# Mutating a nanobody against the KH-like domain of Der

The target was the KH-like domain of the GTPase Der from Levilactobacillus brevis: KRVQSATLNDVVMDAIALNPTPSDNGKRLRVYYATQVAIAPPTFVVFVNDPKMMHFSYERFLENQIREHFDFEGTPIHLIERARK

The starting binder was a nanobody: EVQLVESGGGVVQPGRSLRLSCAASGFLVSNYRMHWVRQAPGKGLEWIGNIHPDGSTLYNPSLKSLVTISRDDSTNTLYLQMNSLRAEDTAIYYCARIDYDYETGDVQVYWGKGTLVTVSS

Predicted complex (target, then binder):
């Protein structure tokens, strides 16, 4: 099942507003946008300033938000981080 | 200037219903994705749901059966209907406009002042 990009970004942005991204040495992980790149299994790319700053616990948090809001319960989903430059 | 003012909070008995209002100024609520968020004493923020410009809504799955978000565009006002209230619903309730800056990755939140709901027998 494929989710609409606008709705995906709303969910990710809302999650970040309520649970801010990690910061390290004055630099904050910034998420620019997300998109779905596969459906079996559902796979989402989040474009960020620095993929190395995506802590495992924060990645699980975003995955759980996506799983819950789009009703992927019991479905493995994949989240991939890529730099936007 | 963007302003949001919540009202309708108060003390209510368990099992009752309550409708909160959020009067907006400085923008049209029909043009933005608008949110309700709450914060219980000593807890973090909990997202309740939103309403999109086209009128569609999305809810926190844990609250979906208990809440309804609606909008009156003629008065530029958001509403949160809450049913079957319980003590754990005691919280300060906020409406919010959340803007996303895709150039920088920044999130800008415009908060209301909040309205306190206390569910107590």
């Amino acid at each position: 099942k494929r989710v609409q990009s606008a709705t995906l970004n709303d969910v990710v942005m809302d999650a970040i507003a309520l649970n801010p991204t990690p910061s390290d040495n004055g630099k904050r992980l910034r998420v620019y946008y997300a998109t779905q790149v596969a459906i079996a299994p559902p796979t989402f790319v989040v474009f960020v300033n620095d993929p190395k700053m995506m802590h495992f616990s924060y990645e699980r948090f975003l995955e759980n938000q996506i799983r819950e809001h789009f009703d992927f319960e019991g479905t493995p989903i994949h989240l991939i981080e890529r730099a936007r430059k | 200037e963007v302003q949001l003012v919540e009202s309708g909070g108060g003390v209510v008995q368990p099992g009752r219903s309550l409708r909160l209002s959020c009067a907006a100024s400085g923008f049209l609520v029909s043009n933005y994705r608008m949110h309700w968020v709450r914060q219980a004493p000593g807890k973090g923020l909990e997202w309740i749901g939103n309403i999109h410009p086209d009128g569609s809504t999305l809810y926190n799955p844990s609250l979906k059966s208990l809440v309804t978000i609606s909008r009156d565009d003629s008065t530029n006002t958001l509403y949160l209907q809450m049913n079957s209230l319980r003590a754990e619903d005691t919280a300060i309730y906020y409406c919010a406009r959340i803007d996303y800056d895709y150039e920088t990755g920044d999130v800008q939140v415009y908060w209301g002042k909040g309205t306190l709901v206390t569910v107590s027998s």

The site centred on a helical stretch of the target, where acidic Asp10 and Asp14 lay among hydrophobic Val11, Met13, Ile16, Ala17 and Leu18. Around it were helical Glu68 and His69, strand residue Tyr32, and loop residues Arg30, Val31 and Arg84.

All structures and binding outcomes here were computed rather than measured. Numbering runs sequentially along each chain, not by an antibody scheme. Each design mutated the binding loops (CDR1 to CDR3) of the incumbent, the best nanobody so far.

## Arg33 to Lys, His35 to Arg

With lysine in place of Arg33 and arginine in place of His35, both in CDR1, the design ranked as poorly as the start. Neither nanobody could be placed reliably on the target, leaving no contacts to compare. The start remained the incumbent.

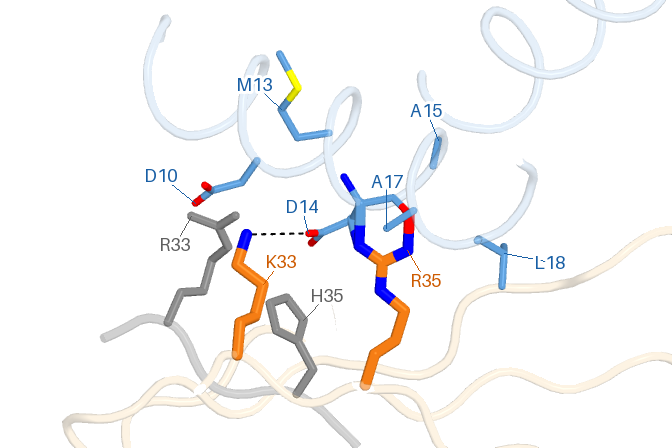
Lys33 and Arg35 near target Asp10 and Asp14, with old side chains gray, new ones orange and target residues blue. Dashes in these pictures mark polar contacts in a single prediction; the text counts only contacts that most of the models share.

## Leu58 to Arg

Arginine in place of Leu58, in CDR2, made the nanobody more likely to bind, by the model. A defined pose emerged, with Arg58 lying against target Asp10 and Val11 and forming a salt bridge to Asp14. Arginine probably suited this spot because its long stem can pack while its positive tip pairs with an acid, which leucine cannot do. This design became the incumbent.

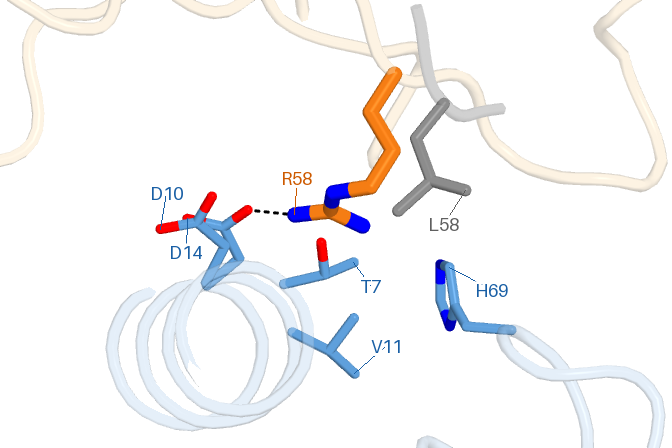
Arginine in place of Leu58, beside target Asp10, Val11 and Asp14.

## His52 to Lys, Tyr100 to His

Lysine in place of His52 (CDR2) and histidine in place of Tyr100 (CDR3) left computed binding about the same. Lys52 turned a hydrogen bond with target Asp10 into a salt bridge, while His100 kept tyrosine's contacts with target Met13 and the Val31 backbone. Binder Arg33 lost its bridge to target Asp14, so gains and losses may have cancelled. Neither mutation was kept.

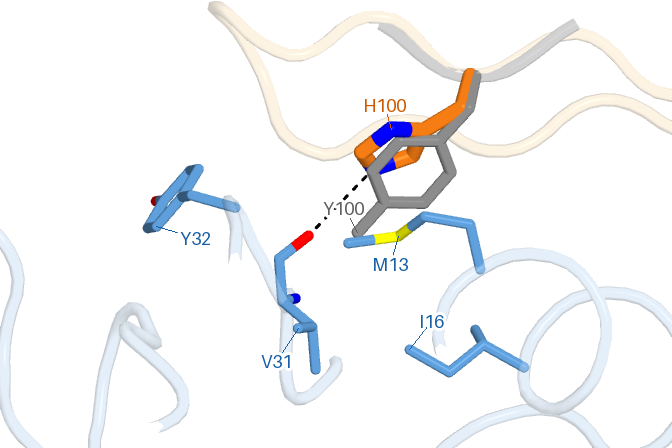
Histidine in place of Tyr100, near target Met13 and Val31.

## Tyr100 to Trp, Glu103 to Leu

A design with tryptophan in place of Tyr100 and leucine in place of Glu103 ranked far lower and was dropped. Tyr100 had rested on target Met13, and the backbone of Glu103 had bonded to target Arg84. Now there was no dependable pose. Extra bulk or lost charge in CDR3 could have been responsible.

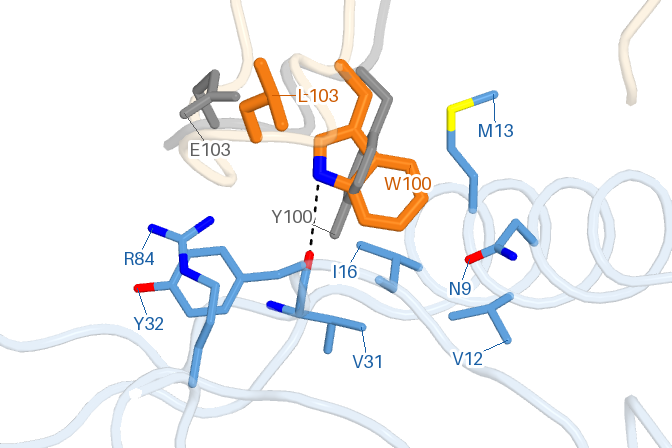
The Trp100 and Leu103 mutations, with target Met13, Val31 and Arg84.

## Arg33 to Lys, His52 to Lys

Lysines in place of Arg33 and His52 made little difference to the ranking. Lys33 preserved arginine's salt bridges to target Asp10 and Asp14, and binder Lys52 and Arg58 gained bridges to Asp10. The CDR3 backbone picked up target Arg30 but let go of Arg84. More charge pairing brought no net benefit, and the incumbent stayed.

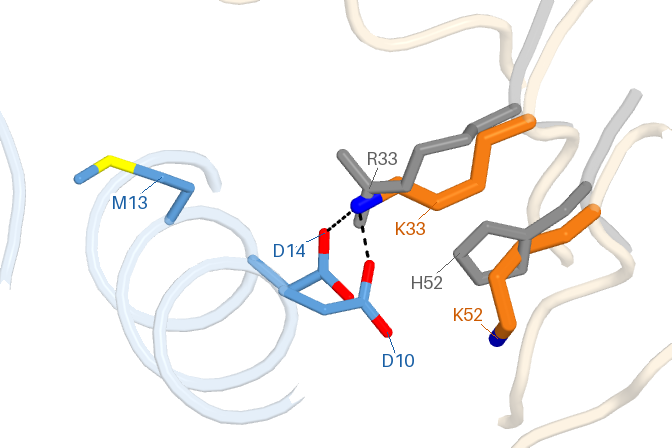
The Lys33 and Lys52 mutations, near target Asp10 and Asp14.

## Arg33 to His, His35 to Asn

Computed binding fell sharply with histidine in place of Arg33 and asparagine in place of His35. No reliable pose remained, and the design was discarded. Arg33 had paired with target Asp10 and Asp14, whereas His35 had only grazed Asp14. Losing the positive charge at 33 was therefore the likelier cause, though it was not tested alone.

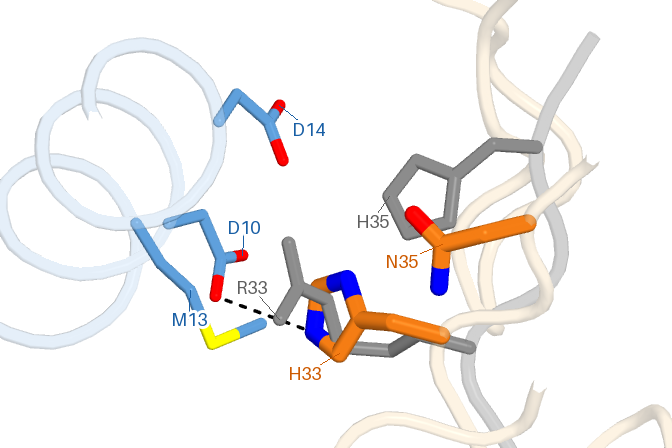
The His33 and Asn35 mutations, with target Asp10, Met13 and Asp14.

## Tyr102 to Leu, Thr104 to Glu

With leucine in place of Tyr102 and glutamate in place of Thr104, both in CDR3, the nanobody was predicted to bind more weakly. Leu102 kept the backbone hydrogen bond to target Arg84 but lost tyrosine's packing against Met13. Glu104 gained a backbone bond to target Arg30, while binder Arg33 lost its bridge to target Asp14. The losses apparently outweighed the gains, and the incumbent held.

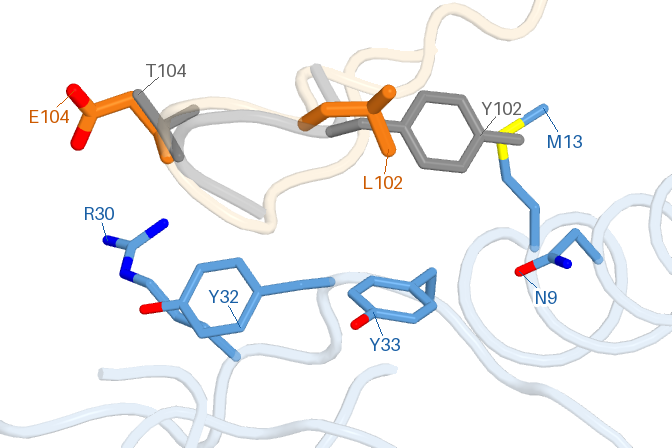
The Leu102 and Glu104 mutations, near target Met13, Arg30 and Tyr32.

## Arg33 to Lys, His52 to Lys, Val107 to Ile

Combining lysines in place of Arg33 and His52 with isoleucine in place of Val107 gave a design that ranked higher. The lysines again paired with the target's aspartates. In CDR3, valine had touched target Ala17, and the longer isoleucine reached Ile16 as well.

Because the lysines alone had made no difference, the comparison pointed to Ile107, probably through fuller hydrophobic packing. All three mutations were carried forward.

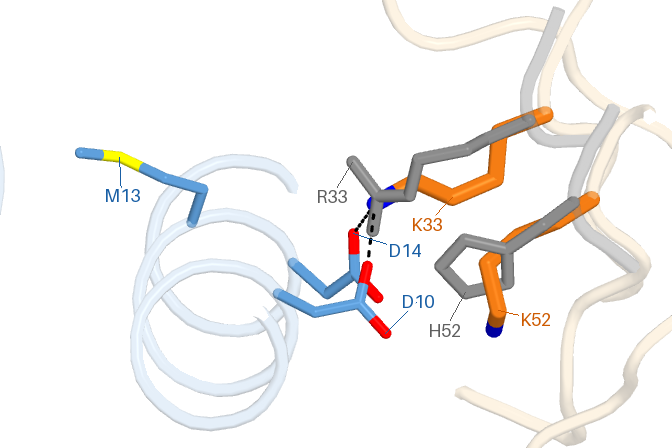
Lysines in place of Arg33 and His52, beside target Asp10, Met13 and Asp14.

## Asn50 to Lys, Tyr100 to Leu

Lysine in place of Asn50 (CDR2) and leucine in place of Tyr100 made binding far less likely, by the model. Asn50 had hydrogen-bonded to target Asp14, and Tyr100 had lain against target Met13. The new design found no settled pose and was rejected. Another lysine may have crowded an already positive patch, or position 100 may have needed a ring.

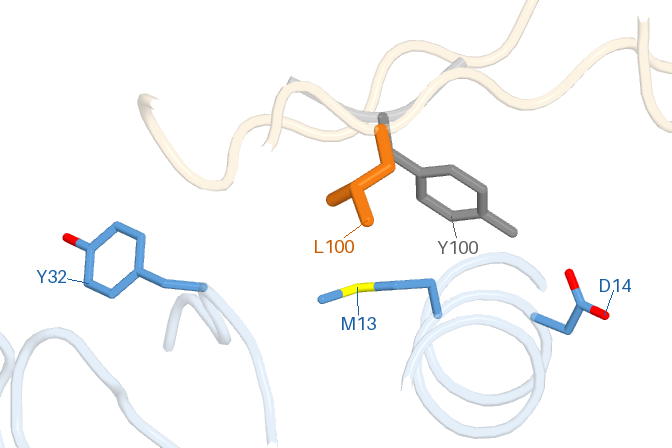
Leucine in place of Tyr100, near target Met13, Asp14 and Tyr32.

## Arg58 to Leu, Ile107 to Val

Restoring leucine in place of Arg58 and valine in place of Ile107 sent computed binding steeply down. Arg58 had tied together target Asp10, Val11, Asp14 and His69, but leucine touched only Thr7. Val107 no longer reached target Ile16. Both losses agreed with the earlier gains at these positions, and the incumbent stood.

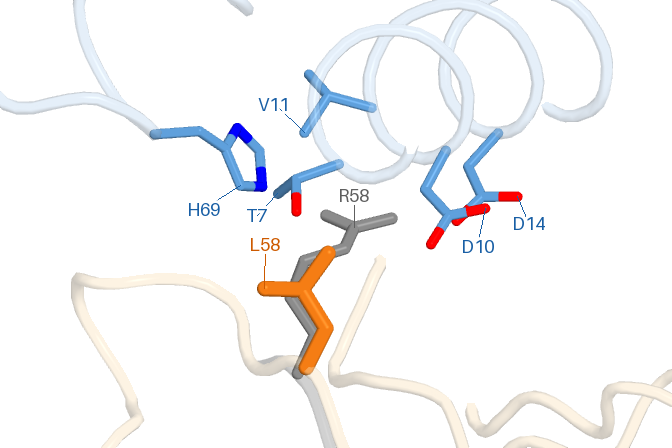
Leucine in place of Arg58, with target Thr7, Asp10, Asp14 and His69.

## Leu28 to Thr, Tyr100 to His

The nanobody with threonine in place of Leu28 and histidine in place of Tyr100 was predicted to bind more tightly. Position 28, in CDR1, made no lasting target contact before or after. His100 still leaned on target Met13 and added a hydrogen bond to its backbone. Binder His35 and Trp47 also settled against target Asp14, and binder Asn50 bonded to target Asp10.

The smaller ring may have allowed a closer fit, although His100 had brought no gain in an earlier combination and Thr28 could have acted indirectly. Both joined the incumbent.

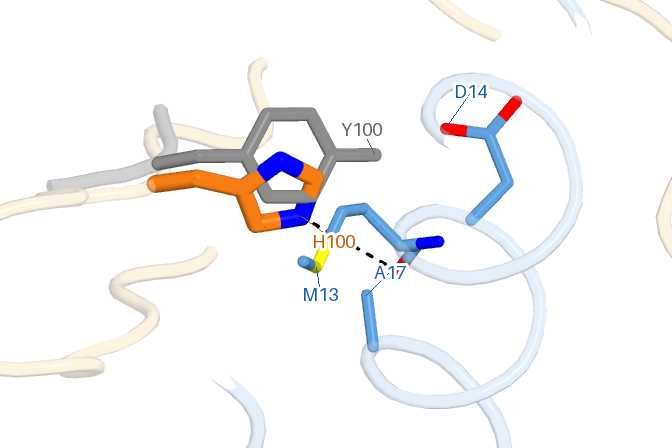
Histidine in place of Tyr100, beside target Met13, Asp14 and Ala17.

## His100 to Tyr, Thr104 to Ser

Given tyrosine in place of His100 and serine in place of Thr104, the design ranked lower and was set aside. Ser104 kept the backbone bond to target Arg30. Tyr100 bonded to the backbone of target Val31 and Tyr32 instead of Met13. Binder His35 and Trp47 came away from target Asp14, and Trp47 from target His69. This fitted a preference for histidine here, without excluding an effect of serine.

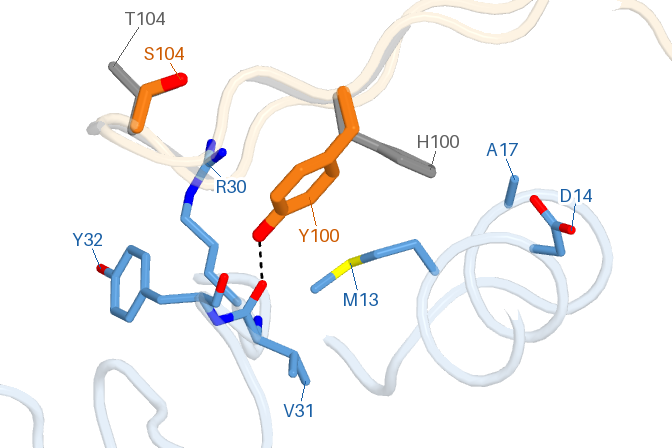
The Tyr100 and Ser104 mutations, with target Met13, Arg30, Val31 and Tyr32.

## Thr104 to Trp

Tryptophan in place of Thr104 lowered computed binding greatly and was not kept. The backbone bond to target Arg30 survived, but binder His35 and Trp47 lost the same contacts as in the previous design. The large ring may have shifted the nanobody, though the contacts did not explain the size of the drop.

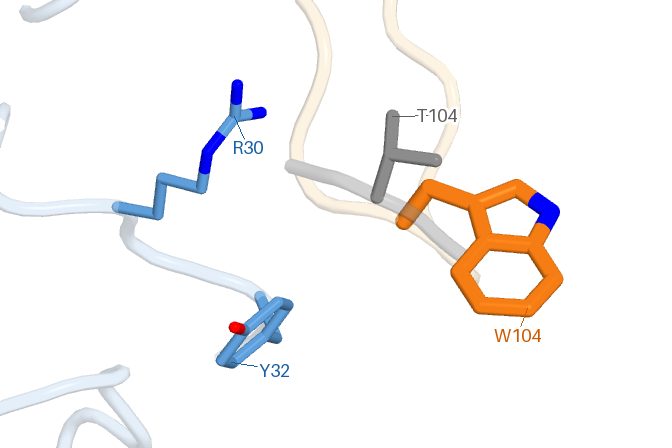
Tryptophan in place of Thr104, near target Arg30 and Tyr32.

## Gln108 to Thr, Val109 to Ile

With threonine in place of Gln108 and isoleucine in place of Val109, both in CDR3, the design ranked slightly higher and became the incumbent. Neither residue at 108 engaged the target consistently. Valine had only brushed target Ala17, whereas isoleucine packed against it. That plausibly supplied the small gain, even as binder His35 lost its packing with target Asp14.

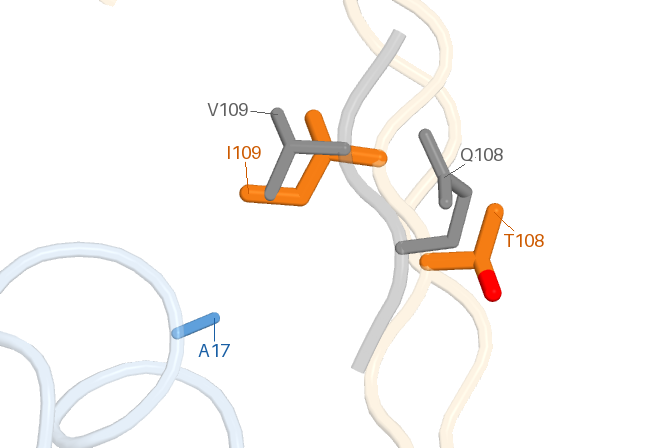
The Thr108 and Ile109 mutations, with target Ala17.

## His100 to Tyr, Ile109 to Val

Predicted binding weakened with tyrosine in place of His100 and valine in place of Ile109. Tyr100 kept histidine's contacts, by now with target Met13, Val31 and Tyr32, and added a hydrogen bond to the Tyr32 backbone. Val109, however, scarcely reached target Ala17, and binder Lys52 lost packing against target Asp10. Either reversal could have contributed, and neither was kept.

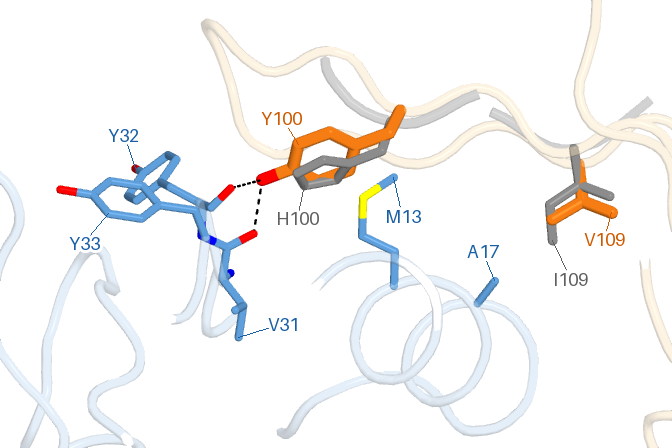
The Tyr100 and Val109 mutations, near target Met13, Ala17 and Tyr32.

## Asn50 to His, Glu103 to Ala

Histidine in place of Asn50 and alanine in place of Glu103 left the ranking essentially level. His50 kept the hydrogen bond to target Asp14 and traded the one to Asp10 for packing. Ala103 still bonded to target Arg84 through its backbone, suggesting that the glutamate side chain was dispensable. Binder Arg58 lost its bridge to target Asp10, and binder Ile109 its packing against target Ala17. The incumbent was retained.

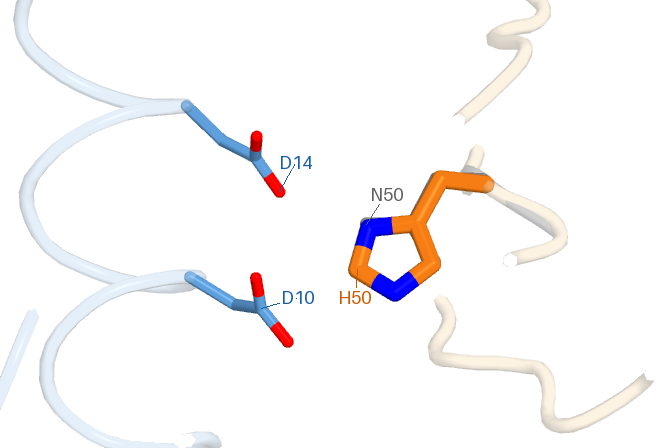
Histidine in place of Asn50, beside target Asp10 and Asp14.

## The best design

The best design carried Thr28, Lys33, Lys52, Arg58, His100, Ile107, Thr108 and Ile109. It ranked far higher than the start, with moderate confidence in its predicted interface.

Its sequence was: EVQLVESGGGVVQPGRSLRLSCAASGFTVSNYKMHWVRQAPGKGLEWIGNIKPDGSTRYNPSLKSLVTISRDDSTNTLYLQMNSLRAEDTAIYYCARIDHDYETGDITIYWGKGTLVTVSS

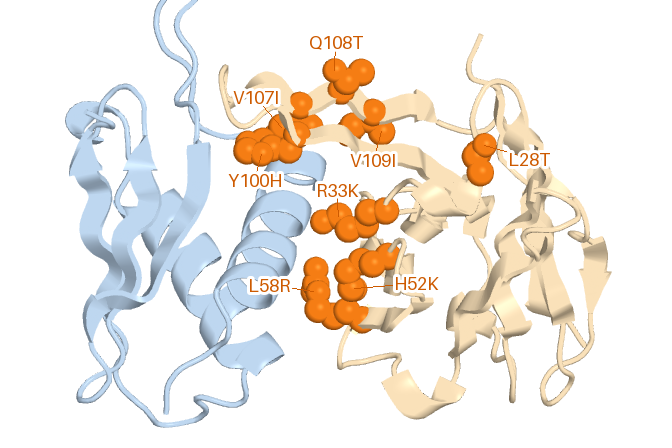
The final complex, with the target pale blue, the nanobody pale orange and the mutated side chains as orange spheres.

## What this target wants from a binder

The predictions favored positive side chains facing target Asp10 and Asp14. Binder Arg58 was the clearest case, since it alone produced a defined pose. It was supported by lysine or arginine at 33, lysine or histidine at 52, and a hydrogen-bonding asparagine or histidine at 50.

They also favored hydrophobic cover further along that helix. Isoleucine at 107 reached target Ile16 and Ala17, and isoleucine at 109 appeared to add a little at Ala17, alongside binder Ile98. The nanobody's framework residues Val37, Trp47 and Trp111, never varied, covered target Leu18.

Against target Met13, the predictions favored a modest polar ring at binder position 100, with histidine ahead of tyrosine in the later designs, though never tested alone. Binder positions 102 to 104 held target Arg84 and Arg30 through their backbone, yet side-chain choice still mattered: tryptophan at 104 was the clearest thing to avoid. Paired mutations also cautioned against removing the charge at 33 or 58, adding lysine at 50, putting tryptophan or leucine at 100, and combining Leu102 with Glu104.